Mutating an antibody Fv against a DUF4783 domain-containing protein

The target was a DUF4783 domain-containing protein from Bacteroidales: MKVFTKIFTVLSLFVSGVSGYAASDSYDVFVPIAKYLGQGDAEKLSAWFDDNLEITIMSTTNDSSKNQAKQILKAFFSKHTPRSFEISHTASRSNSKYALGFLNAGGEVFEVTIFVSDCGGTYKIQQLKIDRIR

The starting heavy (HC) and light (LC) chains, each numbered sequentially, were: VH: EVQLVESGGGLVQPGGSLRLSCAASGFTISDYEMHWVRQAPGKGLEWVASISSDGSETSYADSVKGRFTISADTSKNTAYLQMNSLRAEDTAVYYCARDTFIKGKRTPDSAFDYWGQGTLVTVSS VL: DIQMTQSPSSLSASVGDRVTITCRASQSIFYMLAWYQQKPGKAPKLLIYSASNLQSGVPSRFSGSRSGTDFTLTISSLQPEDFATYYCQQGLDYPFTFGQGTKVEIK

This is the structural model for those sequences.
């Protein structure tokens, strides 16, 4: 855990905008993803998308290309401007990781689920789900 | 047809050992995370152990950690649970179960879509 | 560890009744909850995954819903073959934990 913080600090100084950056085992892939979610930066967030991914926005699920998912997110962020994103839980299973978090956007709070898998040494987003709190 | 068949249960004294087997058919175990779940007589379900689809990662309930080892032999399409230093509280029916989690096609949450019939382990003096 | 508190521990109902079983998680698990049915002497059978998704082959009278950390299994019209014990299970993280079970008796 402590090693992730040190490595992320160095990487953030040198690797702005680099998609799927390969890092040491101590790298926390959810740090940059959480940052871009909280900023509503669909362009930079999409750099972490796999070539195809499942994106779900409030009950509507799409199997989408990276670019299609980016456009879906841009539309969502335009209606619900993010103010912050906070991770509440992370877990690892084999070569996959997922995070649960809360997105404050447009005066509403959304539950966000992020699933990433190791794709040849780099983690890429395989599924992204944004839903209203029920 | 997906099937899981457990074997290797029986009566054993405290401190003894048993090895349970879970023979899988209708699917390839190296594609799925596999689990052992136990149920003491008249009691609820307790997750015991998991092994990742590629066999590289294992997880254990605190109650069995250091005593039980989950493994898989892909050439035999079989998962195993080695149980050492058995205690009376380990008495249960042991089920092997397949996780629904498949990369890219399911939600990341864990659910057990197929179970074997179970094998009884009795730990008694 | 995430504790799953299931209620009631048992209930009796007549054929045709609407039956509701609840399960509460000790922390947020989002939608990551499964429901199982277990008949005496048999292995559990998956009914619902991801809180509300019906497993293939499960009759449509079974449904699942969520409100925050409270989860509900509903049987819309109880049938004689629904006599069983029902378990919820959080699927968020190790150790995966189950509710203590709800025994449904048909009377």
């Amino acid at each position: 855990m402590k090693v992730f913080t040190k490595i992320f600090t160095v990487l953030s100084l040198f690797v702005s905008g680099v998609s799927g950056y390969a890092a040491s085992d101590s790298y926390d892939v959810f740090v940059p993803i959480a940052k871009y979610l909280g900023q509503g930066d669909a362009e930079k967030l999409s750099a972490w998308f796999d070539d195809n991914l499942e994106i779900t926005i409030m009950s509507t699920t799409n199997d989408s290309s990276k670019n299609q998912a980016k456009q879906i997110l841009k539309a969502f962020f335009s209606k619900h401007t993010p103010r912050s994103f906070e991770i509440s839980h992370t877990a690892s299973r084999s070569n996959s990781k997922y995070a649960l978090g809360f997105l404050n956007a447009g005066g509403e709070v959304f539950e966000v689920t992020i699933f990433v898998s190791d794709c040849g040494g780099t983690y890429k987003i395989q599924q992204l789900k944004i839903d209203r709190i029920r | 047809e997906v099937q899981l068949v457990e074997s290797g249960g029986g009566l054993v004294q405290p401190g003894g050992s048993l090895r349970l087997s879970c023979a899988a058919s209708g699917f390839t175990i190296s594609d799925y995370e596999m689990h052992w779940v136990r149920q003491a007589p008249g009691k609820g379900l307790e997750w015991v152990a998991s092994i990742s689809s590629d066999g590289s990662e294992t997880s254990y309930a605190d109650s069995v950690k250091g005593r039980f080892t989950i493994s898989a032999d892909t050439s035999k399409n079989t998962a195993y649970l080695q149980m050492n230093s058995l205690r009376a509280e380990d008495t249960a029916v042991y089920y092997c179960a397949r996780d629904t989690f498949i990369k890219g096609k399911r939600t990341p949450d864990s659910a057990f879509d197929y179970w074997g019939q179970g094998t009884l382990v009795t730990v008694s003096s | 560890d995430i504790q799953m508190t299931q209620s009631p521990s048992s209930l009796s109902a007549s054929v045709g009744d609407r039956v509701t079983i609840t399960c509460r998680a000790s922390q947020s698990i989002f939608y990551m909850l499964a429901w199982y049915q277990q008949k005496p002497g048999k292995a559990p059978k998956l009914l619902i995954y991801s809180a509300s998704n019906l497993q293939s082959g499960v009759p449509s009278r079974f449904s699942g819903s969520r409100s925050g950390t409270d989860f509900t299994l509903t049987i819309s019209s109880l049938q004689p073959e629904d006599f069983a014990t029902y378990y919820c299970q959080q699927g968020l993280d190790y150790p995966f934990t189950f509710g203590q079970g709800t025994k449904v008796e048909i009377k």

Nothing here was measured; every structure and outcome is a prediction.

Design 1. HC Glu33→Asp with LC Phe30→Ile left the antibody a far weaker predicted binder than the starting template. HC Glu33 had formed a salt bridge with target Arg93, and LC Phe30 had covered target Leu100, Gly101, Phe102 and Glu111. Smaller side chains may have fallen short, but the variant could not be placed reliably.

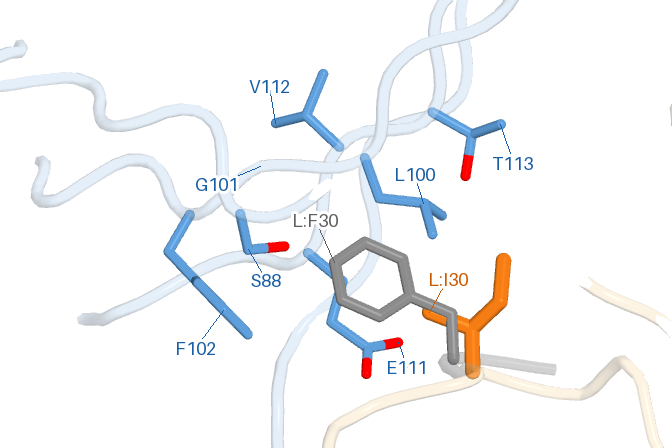
LC Phe30→Ile (old side chain gray, new orange) beside target Leu100, Phe102 and Glu111 (blue). Here and below, any dashes link polar atoms that lie close in one sampled model; the text follows the consensus of the predictions, so the two can differ.

Design 2. For predicted binding, HC Ser110→Glu with LC Tyr94→Asp was highly detrimental. Both original residues had grazed target Arg93. Acids might seem suited to that neighbour, but no dependable complex emerged to explain the loss.

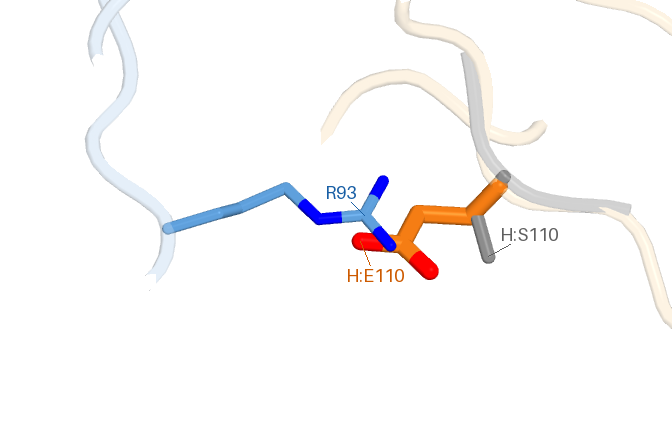
HC Ser110→Glu near target Arg93, with the variant laid onto the earlier pose.

Design 3. Judged against the template, HC Phe101→Ala conferred diminished predicted binding. The ring had rested against target Phe115, whereas alanine made no lasting contact, and LC Met32 also left target Tyr98. A methyl group probably buried too little surface.

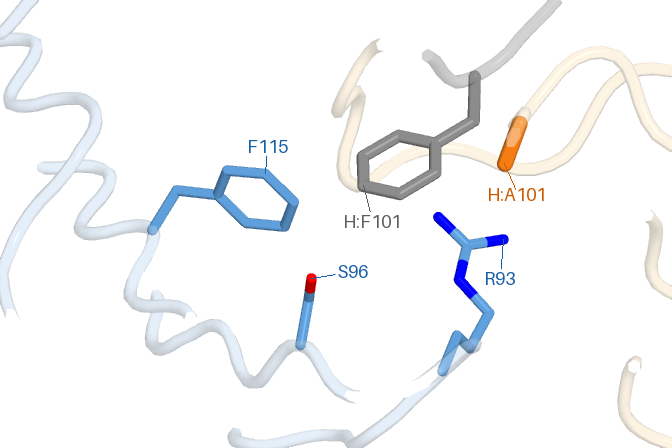
HC Phe101→Ala with target Arg93, Ser96 and Phe115.

Design 4. The variant carrying LC Ser28→His and LC Tyr31→Leu was predicted to perform worse than the template. Histidine packed against target Phe102 and hydrogen-bonded to Glu111, both scarcely reached by serine. Leucine, however, lost tyrosine's contacts with target Thr113 and Lys129, and LC Phe30 came off target Phe102. These losses may have outweighed the gains, which included new HC contacts with target Arg93.

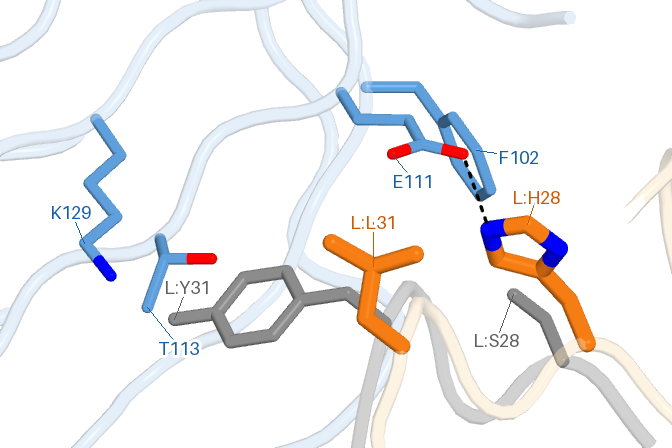
LC Ser28→His and Tyr31→Leu with target Phe102, Glu111, Thr113 and Lys129.

Design 5. LC Phe30→Met left the antibody a weaker predicted binder. Methionine still reached target Leu100 and Glu111 but missed Gly101 and Phe102. Glycine leaves an opening on a strand's surface, which a flat ring probably covered better than a flexible chain.

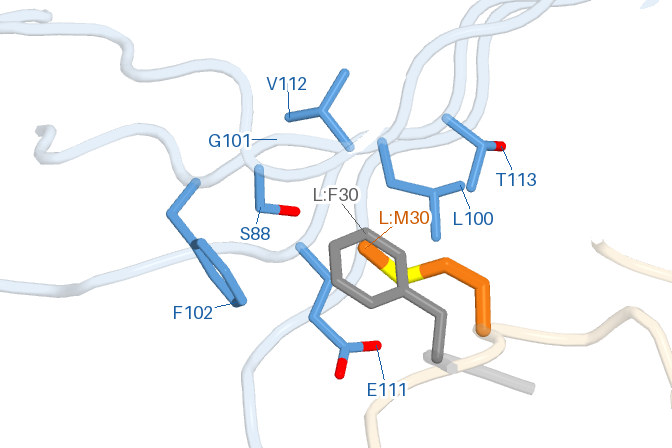
LC Phe30→Met with target Leu100, Gly101, Phe102 and Glu111.

Design 6. For modelled binding, LC Asp93→Ala was detrimental. Aspartate had lain against target His89 and hydrogen-bonded to it. Alanine did neither and the antibody shifted, suggesting that this polar contact helped position it.

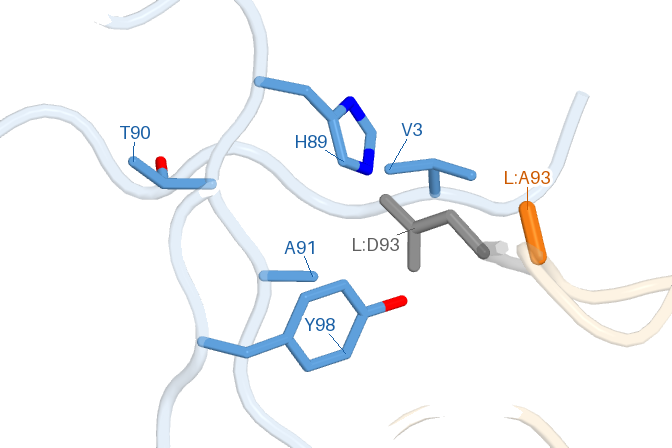
LC Asp93→Ala with target His89, Thr90 and Ala91.

Design 7. Compared with the template, HC Thr107→Phe with LC Gly91→Leu conferred improved predicted binding, and both were carried forward. Threonine had only brushed target Gln127. Phenylalanine packed against target Tyr98, Thr113 and Phe115 and made a backbone hydrogen bond to Gln127, while HC Arg106 gained a salt bridge with target Glu54. The leucine had no stable target contact, so aromatic packing was the likelier explanation, although neither mutation was tested alone.

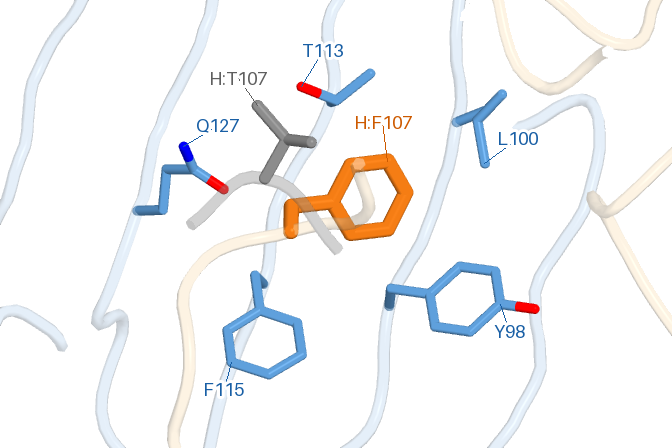
HC Thr107→Phe with target Tyr98, Thr113, Phe115 and Gln127.

Design 8. The variant with HC Lys105→Arg and HC Asp109→Pro performed better than the template in prediction, and replaced it. Lysine had skimmed target Phe115, whereas arginine formed a salt bridge with target Asp50. HC position 109 made no persistent contact before or after, though proline may have stiffened the loop. Either mutation could have contributed.

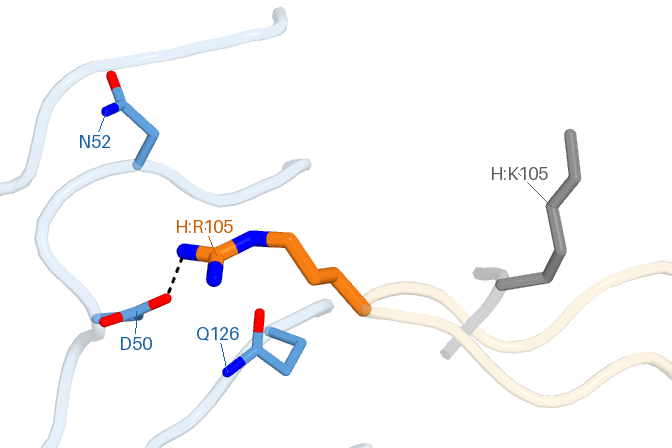
HC Lys105→Arg near target Asp50, Asn52 and Gln126, with the old binder laid onto the new pose.

Design 9. HC Phe101→Val with LC Leu92→Ser left a much weaker predicted binder. The phenylalanine had been lying against target Arg93 and Ser94, and the leucine against target His89, Tyr98 and Leu100. Losing hydrophobic bulk was a plausible cause, but the new complex was too uncertain to interpret.

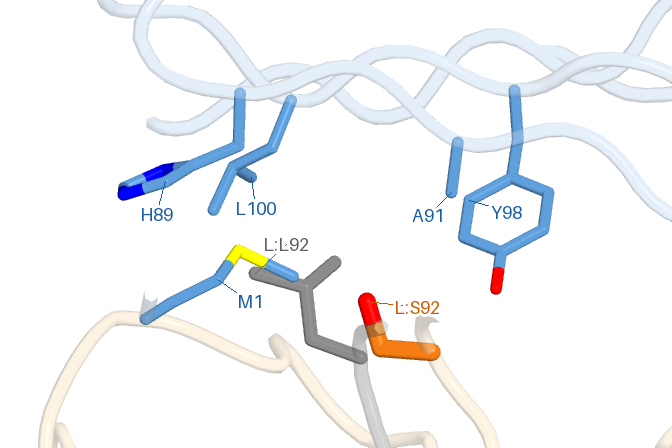
LC Leu92→Ser with target His89, Tyr98 and Leu100.

Design 10. For computed binding, LC Ser28→Phe with LC Asp93→Tyr was strongly detrimental. Phenylalanine gained packing against target His89 and Leu100, but tyrosine kept only target Ala91, losing aspartate's hydrogen bond to His89. The antibody moved, and HC Glu33 and Glu57 lost their bonds to target Ser94. As in design 6, removing this aspartate accompanied a changed pose.

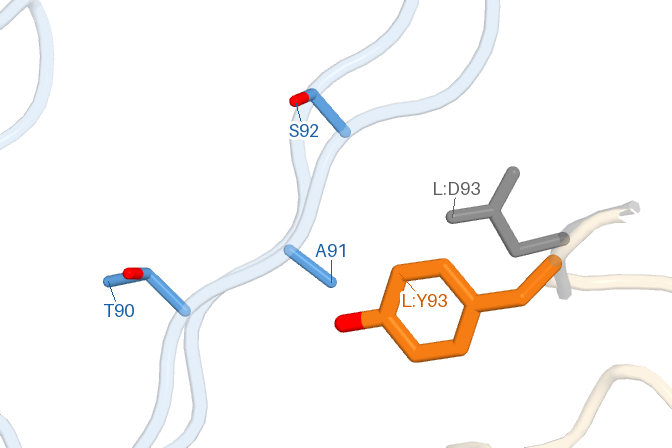
LC Asp93→Tyr near target Thr90, Ala91 and Ser92, with the old binder laid onto the new pose.

Design 11. Judged against the template, HC Glu33→His with HC Lys103→Asp greatly diminished predicted binding. Histidine lost glutamate's salt bridge with target Arg93 and hydrogen bond to Ser94, while HC position 103 stayed peripheral. A mostly neutral histidine was probably a poor partner for the arginine, though the added aspartate may also have mattered.

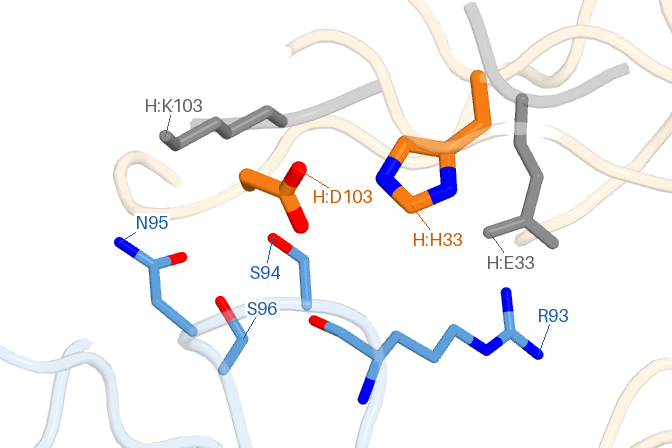
HC Glu33→His and Lys103→Asp with target Arg93, Ser94 and Asn95.

Design 12. The variant with HC Phe107→His and LC Tyr94→Glu was predicted to perform far worse than the template. The smaller, more polar histidine gave up the packing against target Tyr98 and Phe115. Glutamate lost tyrosine's contact with target Arg93 and formed no salt bridge in exchange: nearby opposite charges need not pair.

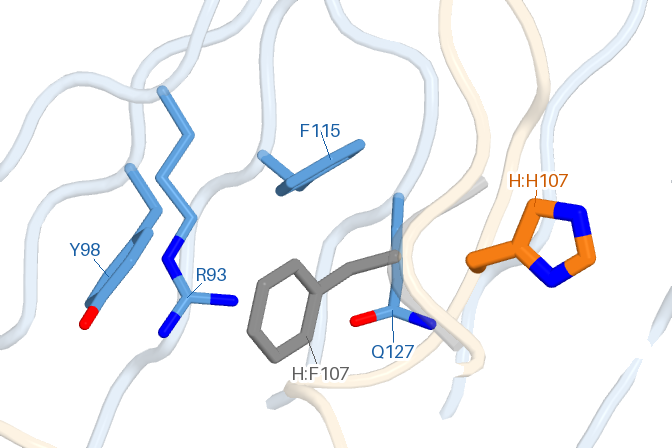
HC Phe107→His with target Tyr98, Phe115 and Gln127.

Design 13. HC Glu33→Ser with HC Phe107→Gly left the antibody a far weaker binder in the model. Serine no longer engaged target Arg93 or Ser94, glycine had no side chain to offer target Tyr98 and Phe115, and the pose changed. Two apparent anchors went at once, so their costs could not be separated.

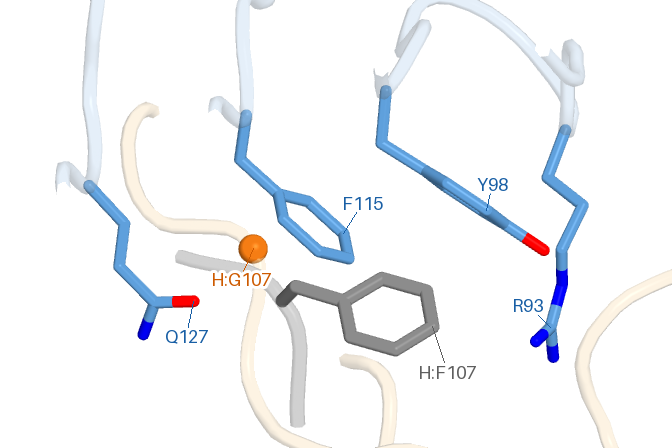
HC Phe107→Gly with target Arg93, Tyr98, Phe115 and Gln127.

Design 14. For predicted binding, HC Arg106→Asp was detrimental. Arginine had formed salt bridges with target Glu54 and Asp63, and aspartate held neither. A short, negative side chain was presumably unsuited to this acidic patch in both reach and charge.

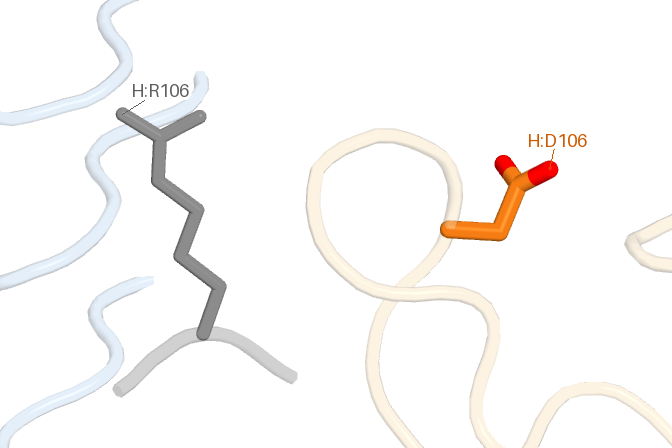
HC Arg106→Asp, with the old binder laid onto the new pose and no target residue near enough to draw.

Design 15. Relative to the template, HC Phe101→Arg with HC Arg106→His sharply diminished modelled binding. The new arginine only skirted target Arg93 and Ser94, where the ring had packed, perhaps because like charges repelled. Histidine lost the salt bridges to target Glu54 and Asp63, and the antibody settled differently.

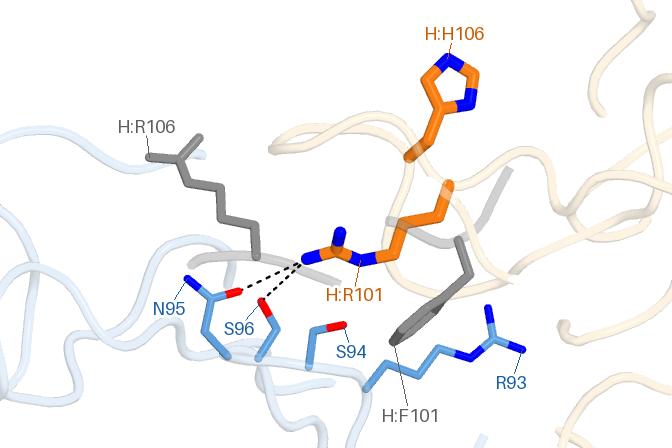
HC Phe101→Arg and Arg106→His with target Arg93, Ser94 and Asn95, the old binder laid onto the new pose.

Design 16. The LC Tyr31→Asp variant was predicted to perform better than the template, and became the new one. Tyrosine had leaned on target Lys129, whereas aspartate formed a salt bridge with target Arg134. That arginine also gained a backbone hydrogen bond with LC Gly68 and packed against LC Arg66. The acid probably drew it in and offset the repulsion between the two arginines.

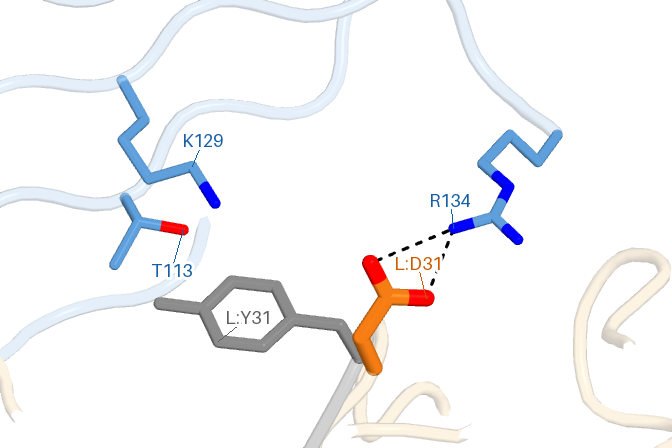
LC Tyr31→Asp with target Thr113, Lys129 and Arg134.

Design 17. HC Asp54→Thr with LC Leu92→Tyr left a far weaker predicted binder. Threonine lost aspartate's hydrogen bond to target Asn95. Tyrosine kept target His89 and Tyr98 but traded Leu100 for Ala91, while LC Ser28 and Phe30 both left target Phe102. The larger ring may have disturbed its neighbours, but its effect was not isolated.

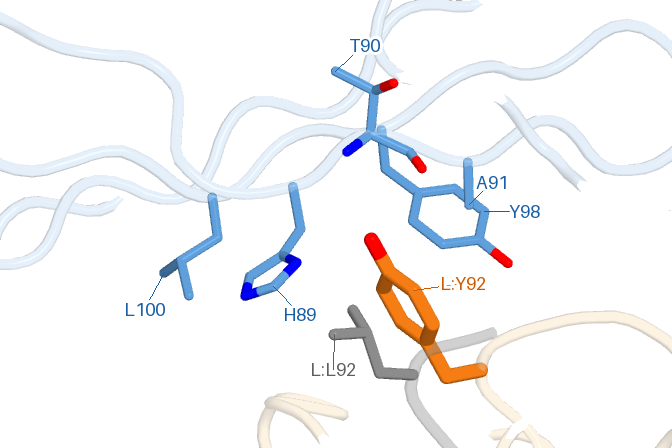
LC Leu92→Tyr with target His89, Ala91, Tyr98 and Leu100.

Design 16 was the best overall, with far better predicted binding than the start and a confidently modelled interface. It carried HC Lys105→Arg, Thr107→Phe and Asp109→Pro, together with LC Tyr31→Asp and Gly91→Leu.

Its sequence was: VH: EVQLVESGGGLVQPGGSLRLSCAASGFTISDYEMHWVRQAPGKGLEWVASISSDGSETSYADSVKGRFTISADTSKNTAYLQMNSLRAEDTAVYYCARDTFIKGRRFPPSAFDYWGQGTLVTVSS VL: DIQMTQSPSSLSASVGDRVTITCRASQSIFDMLAWYQQKPGKAPKLLIYSASNLQSGVPSRFSGSRSGTDFTLTISSLQPEDFATYYCQQLLDYPFTFGQGTKVEIK

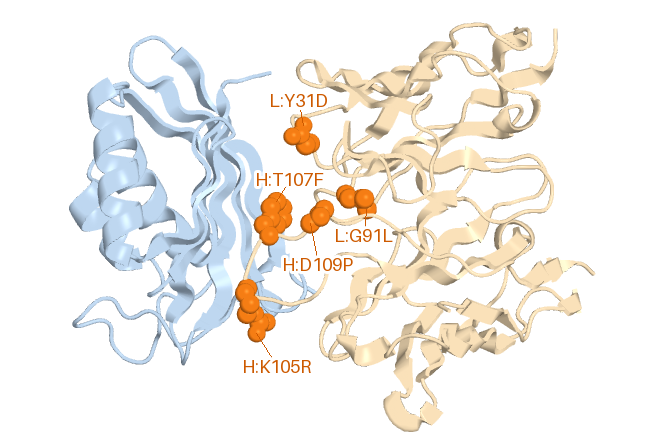
The final complex, with the target pale blue, the binder pale orange and the mutated side chains as orange spheres.

The predictions favored hydrophobic side chains across the target's strands: phenylalanine at HC 107 against target Tyr98 and Phe115, phenylalanine at LC 30 against target Leu100 and Phe102, and leucine at LC 92 against target His89, Tyr98 and Leu100. Around target Arg93 they favored both charge and packing, with salt bridges from HC Glu33 and Asp99 and rings from HC Phe101 and LC Tyr94. The preferences at HC 33, HC 107, LC 92 and LC 94 rested on paired mutations, and HC Asp99 was never varied.

Single mutations supported three polar pairings: LC Asp93 with target His89, HC Arg106 with the acidic patch at target Glu54, and LC Asp31 with target Arg134. The predictions argued against shrinking the interface phenylalanines, removing or reversing paired charges and, less certainly, replacing LC Tyr94 with an acid or putting tyrosine at LC 92 or 93.